Scientist: The surface our antibody Fv covers combines strands, part of a helix and loops, with charged side chains scattered among hydrophobic ones. It belongs to a WGR domain-containing protein from Allochromatium humboldtianum.

The target sequence is: MFRWIHPTKRRYYIASPIQDLFGDWALVVCWGGLDSHLGGTRTVWAASVSEIERQIAAISRRRQRHGYVEAPARPLS

The starting Fv is: VH: QVQLVQSGAELKKPGSSVKVSCKASGYTFTSYDMNWVKQAPGQGLEWIGRIFPLSGSTHYNQDFKDKATLTVDKSTNTAYMELSSLRSEDTAVYYCARDTGSRRFDWGQGTLVTVSS VL: DIQMTQSPSTLSASVGDRVTITCKASENIYNELSWYQQKPGKAPKLLIYGASSLQTGVPSRFSGSGSGTDFTLTISSLQPDDFATYYCGQSFIYPLTFGQGTKVEVK

In silico complex, binder last:
Amino acid sequence: MFRWIHPTKRRYYIASPIQDLFGDWALVVCWGGLDSHLGGTRTVWAASVSEIERQIAAISRRRQRHGYVEAPARPLS
Amino acid sequence: QVQLVQSGAELKKPGSSVKVSCKASGYTFTSYDMNWVKQAPGQGLEWIGRIFPLSGSTHYNQDFKDKATLTVDKSTNTAYMELSSLRSEDTAVYYCARDTGSRRFDWGQGTLVTVSS
Amino acid sequence: DIQMTQSPSTLSASVGDRVTITCKASENIYNELSWYQQKPGKAPKLLIYGASSLQTGVPSRFSGSGSGTDFTLTISSLQPDDFATYYCGQSFIYPLTFGQGTKVEVK
Repeated sequence: MFRWIHPTKRRYYIASPIQDLFGDWALVVCWGGLDSHLGGTRTVWAASVSEIERQIAAISRRRQRHGYVEAPARPLS
Repeated sequence: QVQLVQSGAELKKPGSSVKVSCKASGYTFTSYDMNWVKQAPGQGLEWIGRIFPLSGSTHYNQDFKDKATLTVDKSTNTAYMELSSLRSEDTAVYYCARDTGSRRFDWGQGTLVTVSS
Repeated sequence: DIQMTQSPSTLSASVGDRVTITCKASENIYNELSWYQQKPGKAPKLLIYGASSLQTGVPSRFSGSGSGTDFTLTISSLQPDDFATYYCGQSFIYPLTFGQGTKVEVK
């Protein structure tokens, strides 16, 4: 699980790889404000672990371009 | 049950390097961050960095970015930390610690690295 | 970087005493604080996570409280097994940082 925090805007972005009961990969993505219950989630299906790795790398580059920094992962539940 | 078994104690000369291993079992190795922590004799805890085994992505404490290199071998469920250009202040116990995703760490037993001339 | 400051650095106590250790973060870390116990020659052991959640197998005499920047570990009635060094650690943002430790020793 990965987390990015925007320290000034006080927002978070989380990406969590999961594998379902059939062995298929997905990336669960969550976002929102640190001081708010507002946010969103979506699930992005992946054909392989390599695709999960590429999606995480792309998310990381985009979040860092937008002023987010990497942070220790926090459980989604 | 989760186990993190680290390699044995090392006695090293200044200027050399050391590679400490941390073999994981009892969980899906690729799903959780592996952290490394330094504890010098009689001192507190210093975070060195973490690695996510699925992607190999790392994040280092700035104080250690020129000292430590974190890697994994997914085929053996083993994490590694290499310390370069060893000096006497690198003498410490080094721990690997898995982040469980429930905001708790499971710790390895520690590896004493002693640097002396 | 978020600095974690523990008080006191050393605490002398007797069995049965109520022990209170504090930890202050230099910035808001919400509830993303853990407490660890360490005995000589052993790895740290997690006691409290999420500021106030008791780790499985930890005696109920241990409790954690606080949020934001000010946190407290309490041992309601100190036992012989509780003489150790205690650390707080934040996991809100990198780098992970720890308090300097509090040694609880026999009075």

How do they meet?

Colleague: Every structure and effect here comes from computational prediction, with nothing measured. I mark binder residues HC or LC, for heavy or light chain, numbering sequentially along each; unmarked residues are the target's. CDR-H2 covers F2, E53 and E70, and CDR-H3 lies near R74. CDR-L1 reaches R10, L34 and D35, while CDR-L3 meets R3, I5 and the loop from V69 to P72.

Scientist: What does HC S57R do in the first trial?

Colleague: Predicted affinity increases greatly, making this the best design so far. In CDR-H2, serine touches only F2. Arginine keeps that contact, extends along the helix over I56 and A57, and forms a salt bridge with E53. Its length and positive charge probably both suit this patch.

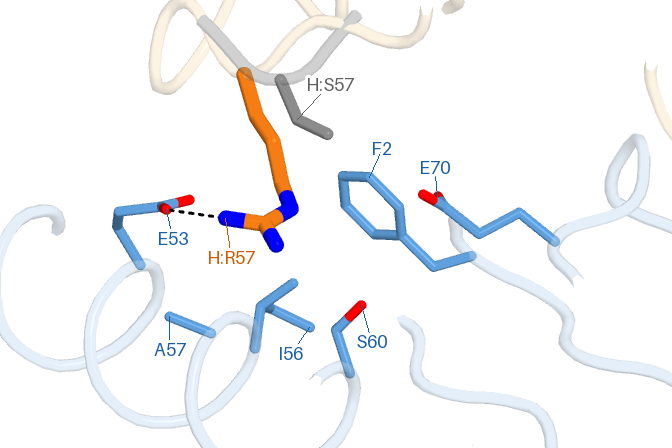
HC S57R near F2, E53, I56 and A57, with the old side chain gray, the new one orange and target residues blue. These views use one predicted model apiece and draw its polar contacts as dashes; a bond that most other predictions lack is treated as absent in the text.

Scientist: And HC R57L + LC Y94G?

Colleague: The pair is predicted to be strongly deleterious. Leucine cannot form the E53 salt bridge, and glycine removes the CDR-L3 ring lying against E70, A71 and P72. No reliable binding arrangement emerges, and neither mutation can be singled out.

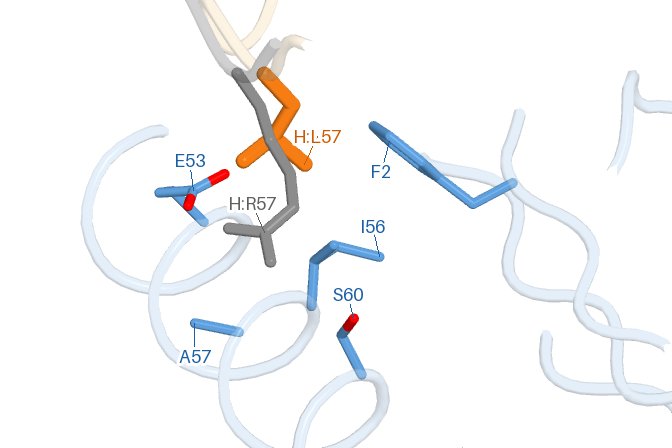
HC R57L, superimposed on the earlier pose, near F2, E53 and I56.

Scientist: What about LC Y30F + LC S91W?

Colleague: Predicted affinity decreases sharply. In CDR-L1, phenylalanine still rests on R10 and L34 but loses tyrosine's hydrogen bonds to R10 and D35. In CDR-L3, tryptophan presses against P72, which serine only grazes, and neighboring LC F92 loses its backbone hydrogen bond to R3. Either mutation could be responsible.

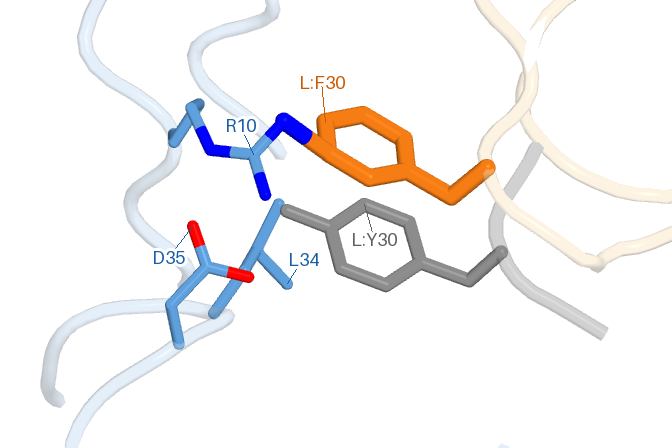
LC Y30F beside R10, L34 and D35.

Scientist: How does LC F92W fare?

Colleague: It is predicted to be neutral and is not carried forward. Both rings cover I5 and L34, so this hydrophobic patch seems to accept either. Hydrogen bonds to R3 and D35 disappear, while HC R57 gains one to S60.

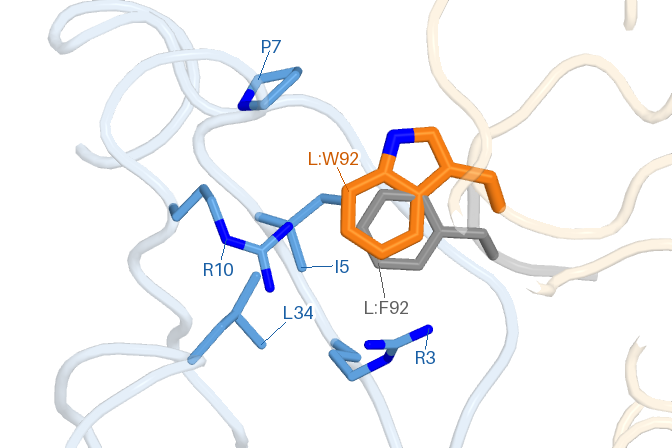
LC F92W with R3, I5 and L34.

Scientist: And LC F92D, at the same position?

Colleague: That is expected to reduce affinity severely. The variant cannot be placed with confidence, so its contacts are unknown. A small, charged carboxylate is probably a poor substitute for a ring against I5 and L34.

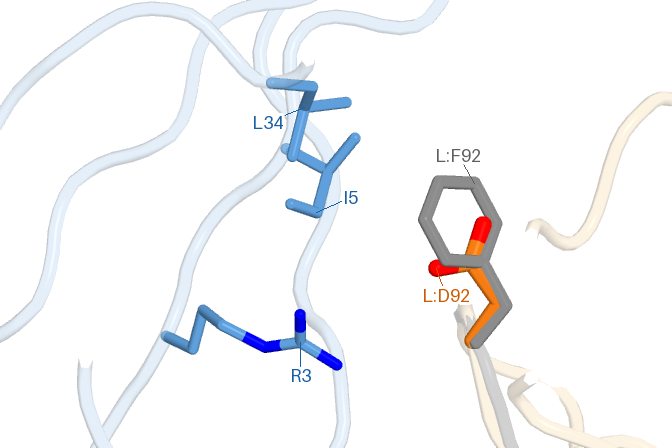
LC F92D, overlaid on the earlier pose, near R3, I5 and L34.

Scientist: What happens with HC S55R + HC R57P?

Colleague: There is a large decrease in predicted affinity, with no dependable pose. Both original residues engage E53, serine through a hydrogen bond and arginine through a salt bridge. Proline could also distort CDR-H2, and the new arginine could crowd the helix, but this trial cannot separate those possibilities.

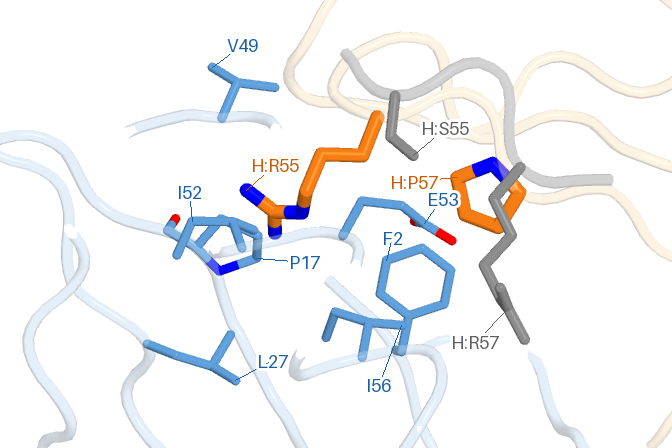
HC S55R + HC R57P, placed on the earlier pose, near F2, I52, E53 and I56.

Scientist: What about HC R50K + HC S55L?

Colleague: Predicted affinity increases, and both join HC S57R in the best design so far. Lysine preserves arginine's salt bridge with E70 but no longer touches F2. Leucine trades serine's hydrogen bond to E53 for packing against F2 and I52, while staying in contact with E53. Better hydrophobic coverage by CDR-H2 is a plausible reason, though the credit belongs to the pair.

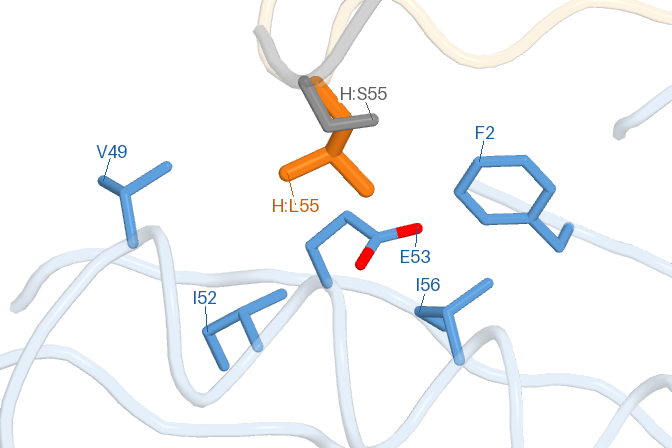
HC S55L among F2, I52 and E53.

Scientist: On that background, what does LC Y30K + LC Y94L do?

Colleague: It is expected to reduce affinity greatly. Leucine retains tyrosine's contacts from E70 to P72, including the backbone hydrogen bond. Lysine gives up the ring's packing and the hydrogen bonds to R10 and D35, and puts a positive charge beside R10. That suggests repulsion, although the leucine may also contribute.

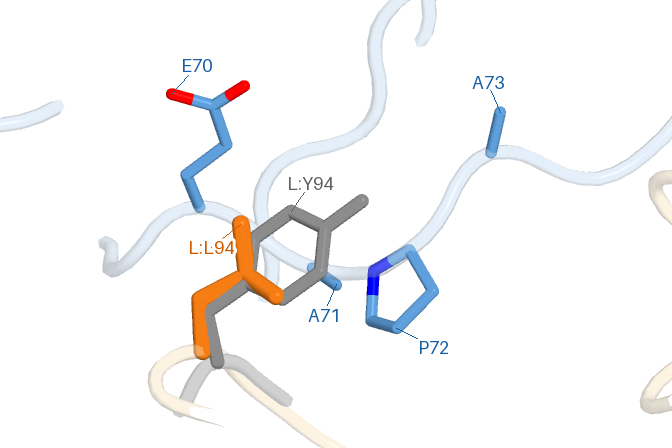
LC Y94L along E70, A71 and P72.

Scientist: And HC K50I?

Colleague: This mutation is predicted to be strongly deleterious. Lysine pairs with E70, whereas isoleucine finds no lasting contact. HC R57 also switches its salt bridge from E53 to E70. A positive residue at HC position 50 may therefore both satisfy E70 and leave HC R57 free for the helix.

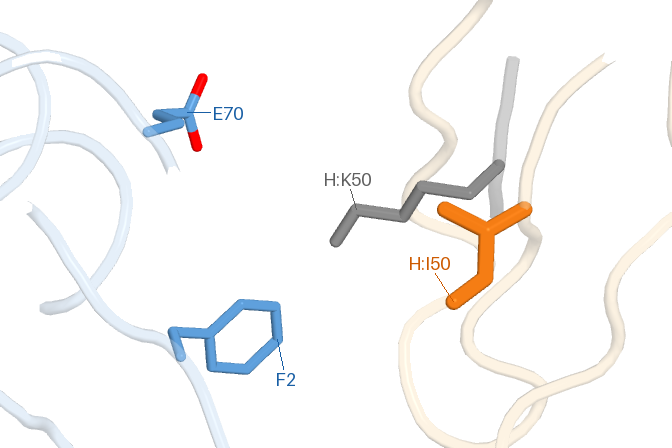
HC K50I near F2 and E70.

Scientist: What does HC R57E do?

Colleague: Predicted affinity decreases. Glutamate still touches F2 but loses the E53 salt bridge, the S60 hydrogen bond and the packing on I56 and A57. It sits near E70, whose bridge to HC K50 disappears. A negative charge seems ill suited to this acidic neighborhood.

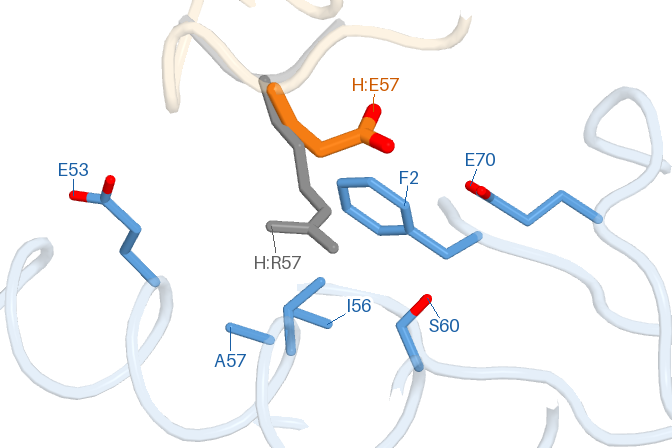
HC R57E with F2, E53, S60 and E70.

Scientist: How about HC S102M?

Colleague: A steep decrease in affinity is predicted. This CDR-H3 serine has no stable contact, and methionine reaches P75. However, the salt bridges from HC K50 to E70 and HC R57 to E53 both vanish. The added contact may come at the cost of the fit elsewhere.

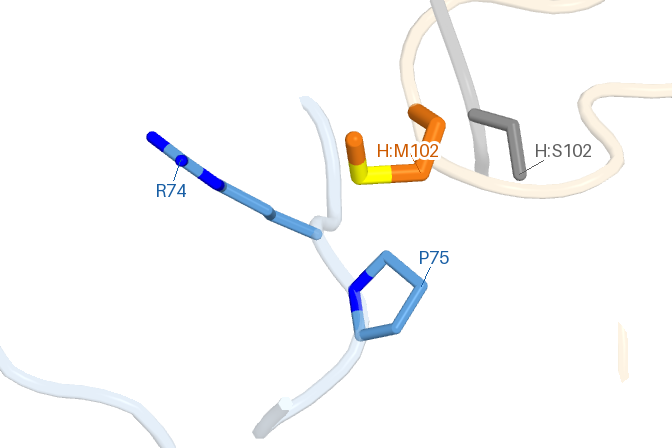
HC S102M beside R74 and P75.

Scientist: What comes of HC L55I + HC R57K?

Colleague: Together they are expected to reduce affinity. Isoleucine contacts I56 instead of I52. Lysine keeps F2 and I56, loses A57 and S60, and pairs with E70 instead of E53. E70 in turn loses its bonds to HC K50 and LC Y94. Even conservative mutations can apparently rearrange this network, though their separate effects are unknown.

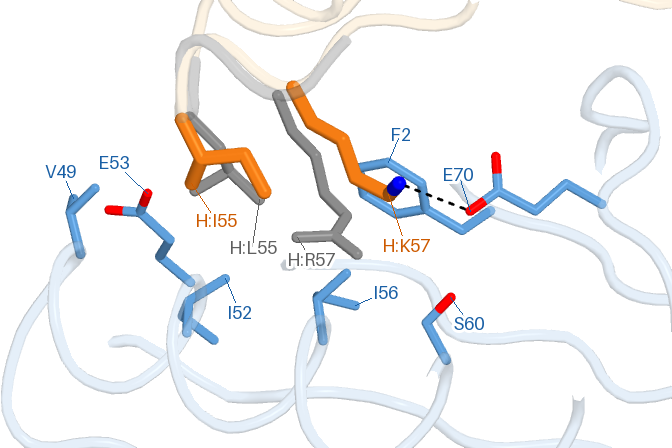
HC L55I + HC R57K near F2, I52, E53, I56 and E70.

Scientist: And LC E32L + LC Y94H?

Colleague: Predicted affinity falls a long way. Leucine removes the CDR-L1 charge that pairs with R74, and histidine puts a smaller ring where tyrosine covers E70 to P72. The modelled complex is too uncertain to show new contacts or which loss matters more.

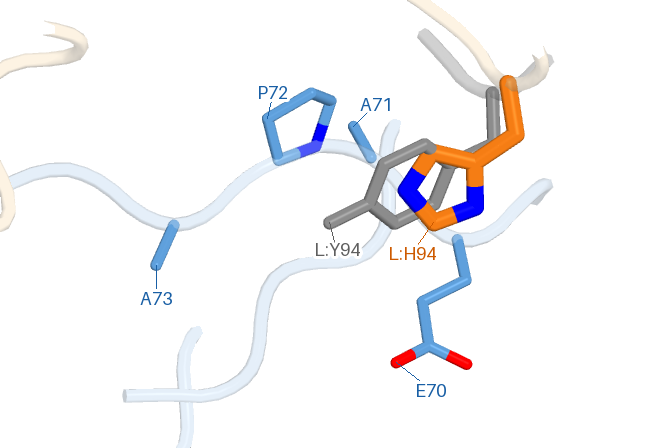
LC Y94H, superimposed on the earlier pose, beside E70, A71 and P72.

Scientist: What about HC R57E + LC Y30G?

Colleague: The combination is predicted to be strongly deleterious. Glutamate again approaches E70, and the HC K50 salt bridge is lost. Glycine abandons tyrosine's contacts with R10, L34 and D35. The decrease is larger than with HC R57E alone, suggesting that a side chain at LC position 30 is useful, at least on this background.

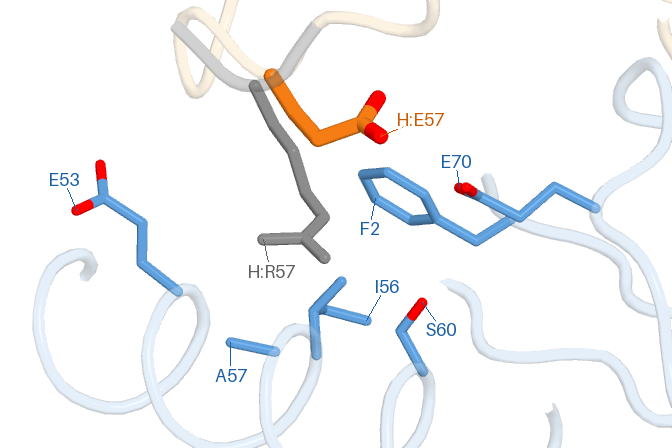
HC R57E near F2, E53, I56 and E70.

Scientist: How does LC I93M do?

Colleague: It is expected to reduce affinity. Isoleucine in CDR-L3 sits against I5 and V69, while methionine only brushes V69, A71 and P72. The compact, branched shape may fit better. HC R57 also leaves E53 and replaces HC K50 as the partner of E70.

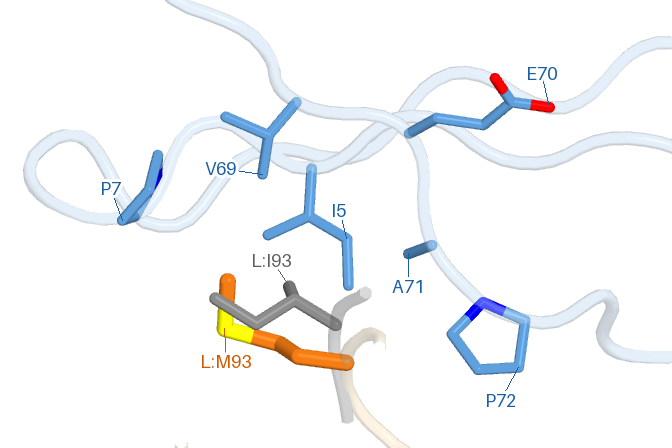
LC I93M with I5, V69, A71 and P72.

Scientist: And LC I93F?

Colleague: Predicted affinity decreases here too. Phenylalanine keeps both I5 and V69, so the local contacts don't explain it. The same salt bridge exchange appears as with methionine, hinting at a shared cost in CDR-H2.

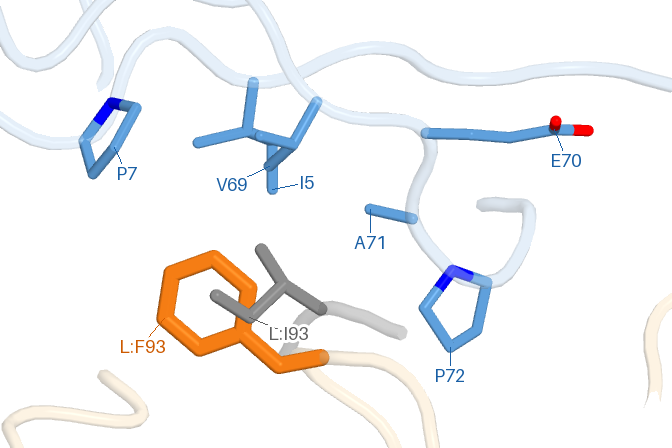
LC I93F beside I5 and V69.

Scientist: What does HC G101Y do?

Colleague: It is expected to enhance affinity and becomes part of the best design so far. Glycine in CDR-H3 only skims A73, R74 and P75, whereas tyrosine lies against M1 and A73. The ring probably fills unused space, and no contacts are lost elsewhere.

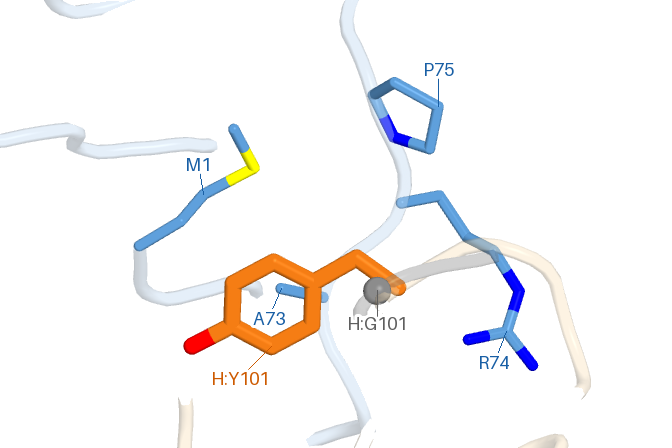
HC G101Y near M1, A73, R74 and P75.

Scientist: And LC Y30L?

Colleague: Predicted affinity is essentially unchanged, and tyrosine stays. Leucine loses the hydrogen bond to R10 and touches R10 and L34 only lightly. Neither the ring nor its hydroxyl seems essential here, which cautions against blaming LC Y30F for the earlier result with LC S91W.

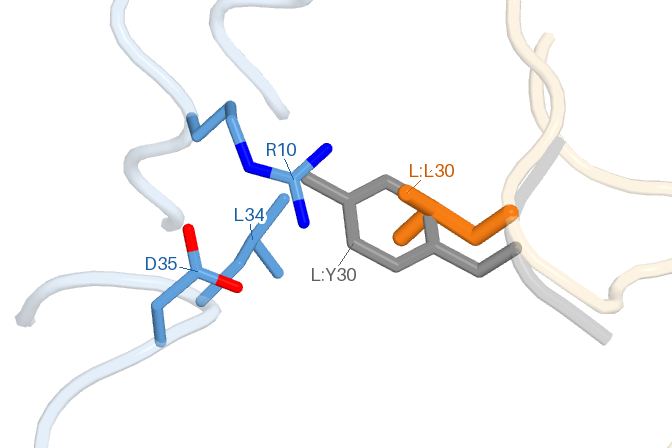
LC Y30L beside R10, L34 and D35.

Scientist: Which design is best overall?

Colleague: The one carrying HC R50K + HC S55L + HC S57R + HC G101Y, whose predicted affinity is far above that of the starting Fv.

Its sequence is: VH: QVQLVQSGAELKKPGSSVKVSCKASGYTFTSYDMNWVKQAPGQGLEWIGKIFPLLGRTHYNQDFKDKATLTVDKSTNTAYMELSSLRSEDTAVYYCARDTYSRRFDWGQGTLVTVSS VL: DIQMTQSPSTLSASVGDRVTITCKASENIYNELSWYQQKPGKAPKLLIYGASSLQTGVPSRFSGSGSGTDFTLTISSLQPDDFATYYCGQSFIYPLTFGQGTKVEVK

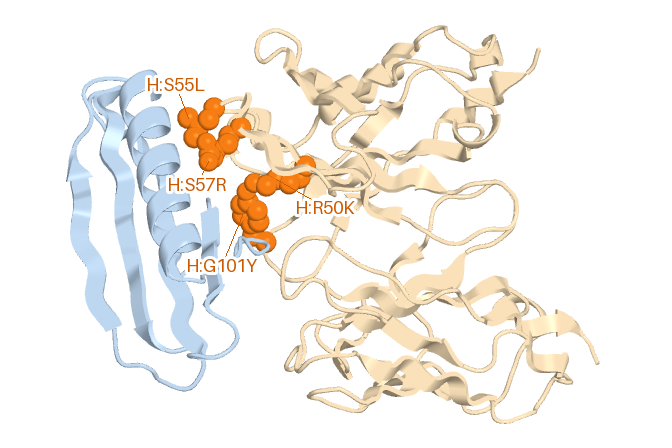
The whole final complex, with the target pale blue, the binder pale orange and side chains that differ from the start as orange spheres.

Scientist: So what does this target want from a binder?

Colleague: The predictions favor a CDR-H2 that gives E53 and E70 separate positive partners: HC R57 lying along the helix for E53, and HC K50 for E70. Alongside them, hydrophobic HC F52 and HC L55 cover F2, with the leucine also reaching I52. In CDR-H3, they favor tyrosine at HC position 101, against M1 and A73.

On the light chain, they favor an aromatic ring at LC position 92 and isoleucine at LC position 93, covering I5, L34 and V69. LC position 30 accepts tyrosine or leucine. LC E32 pairs with R74 and LC Y94 follows E70 to P72, so both seem worth keeping, though neither is mutated alone.

The predictions disfavor acidic residues at HC position 57 or LC position 92, loss of the charge at HC position 50, and possibly a positive charge beside R10. They also disfavor mutations such as HC S102M or LC I93F, which make reasonable local contacts while the CDR-H2 salt bridges come apart.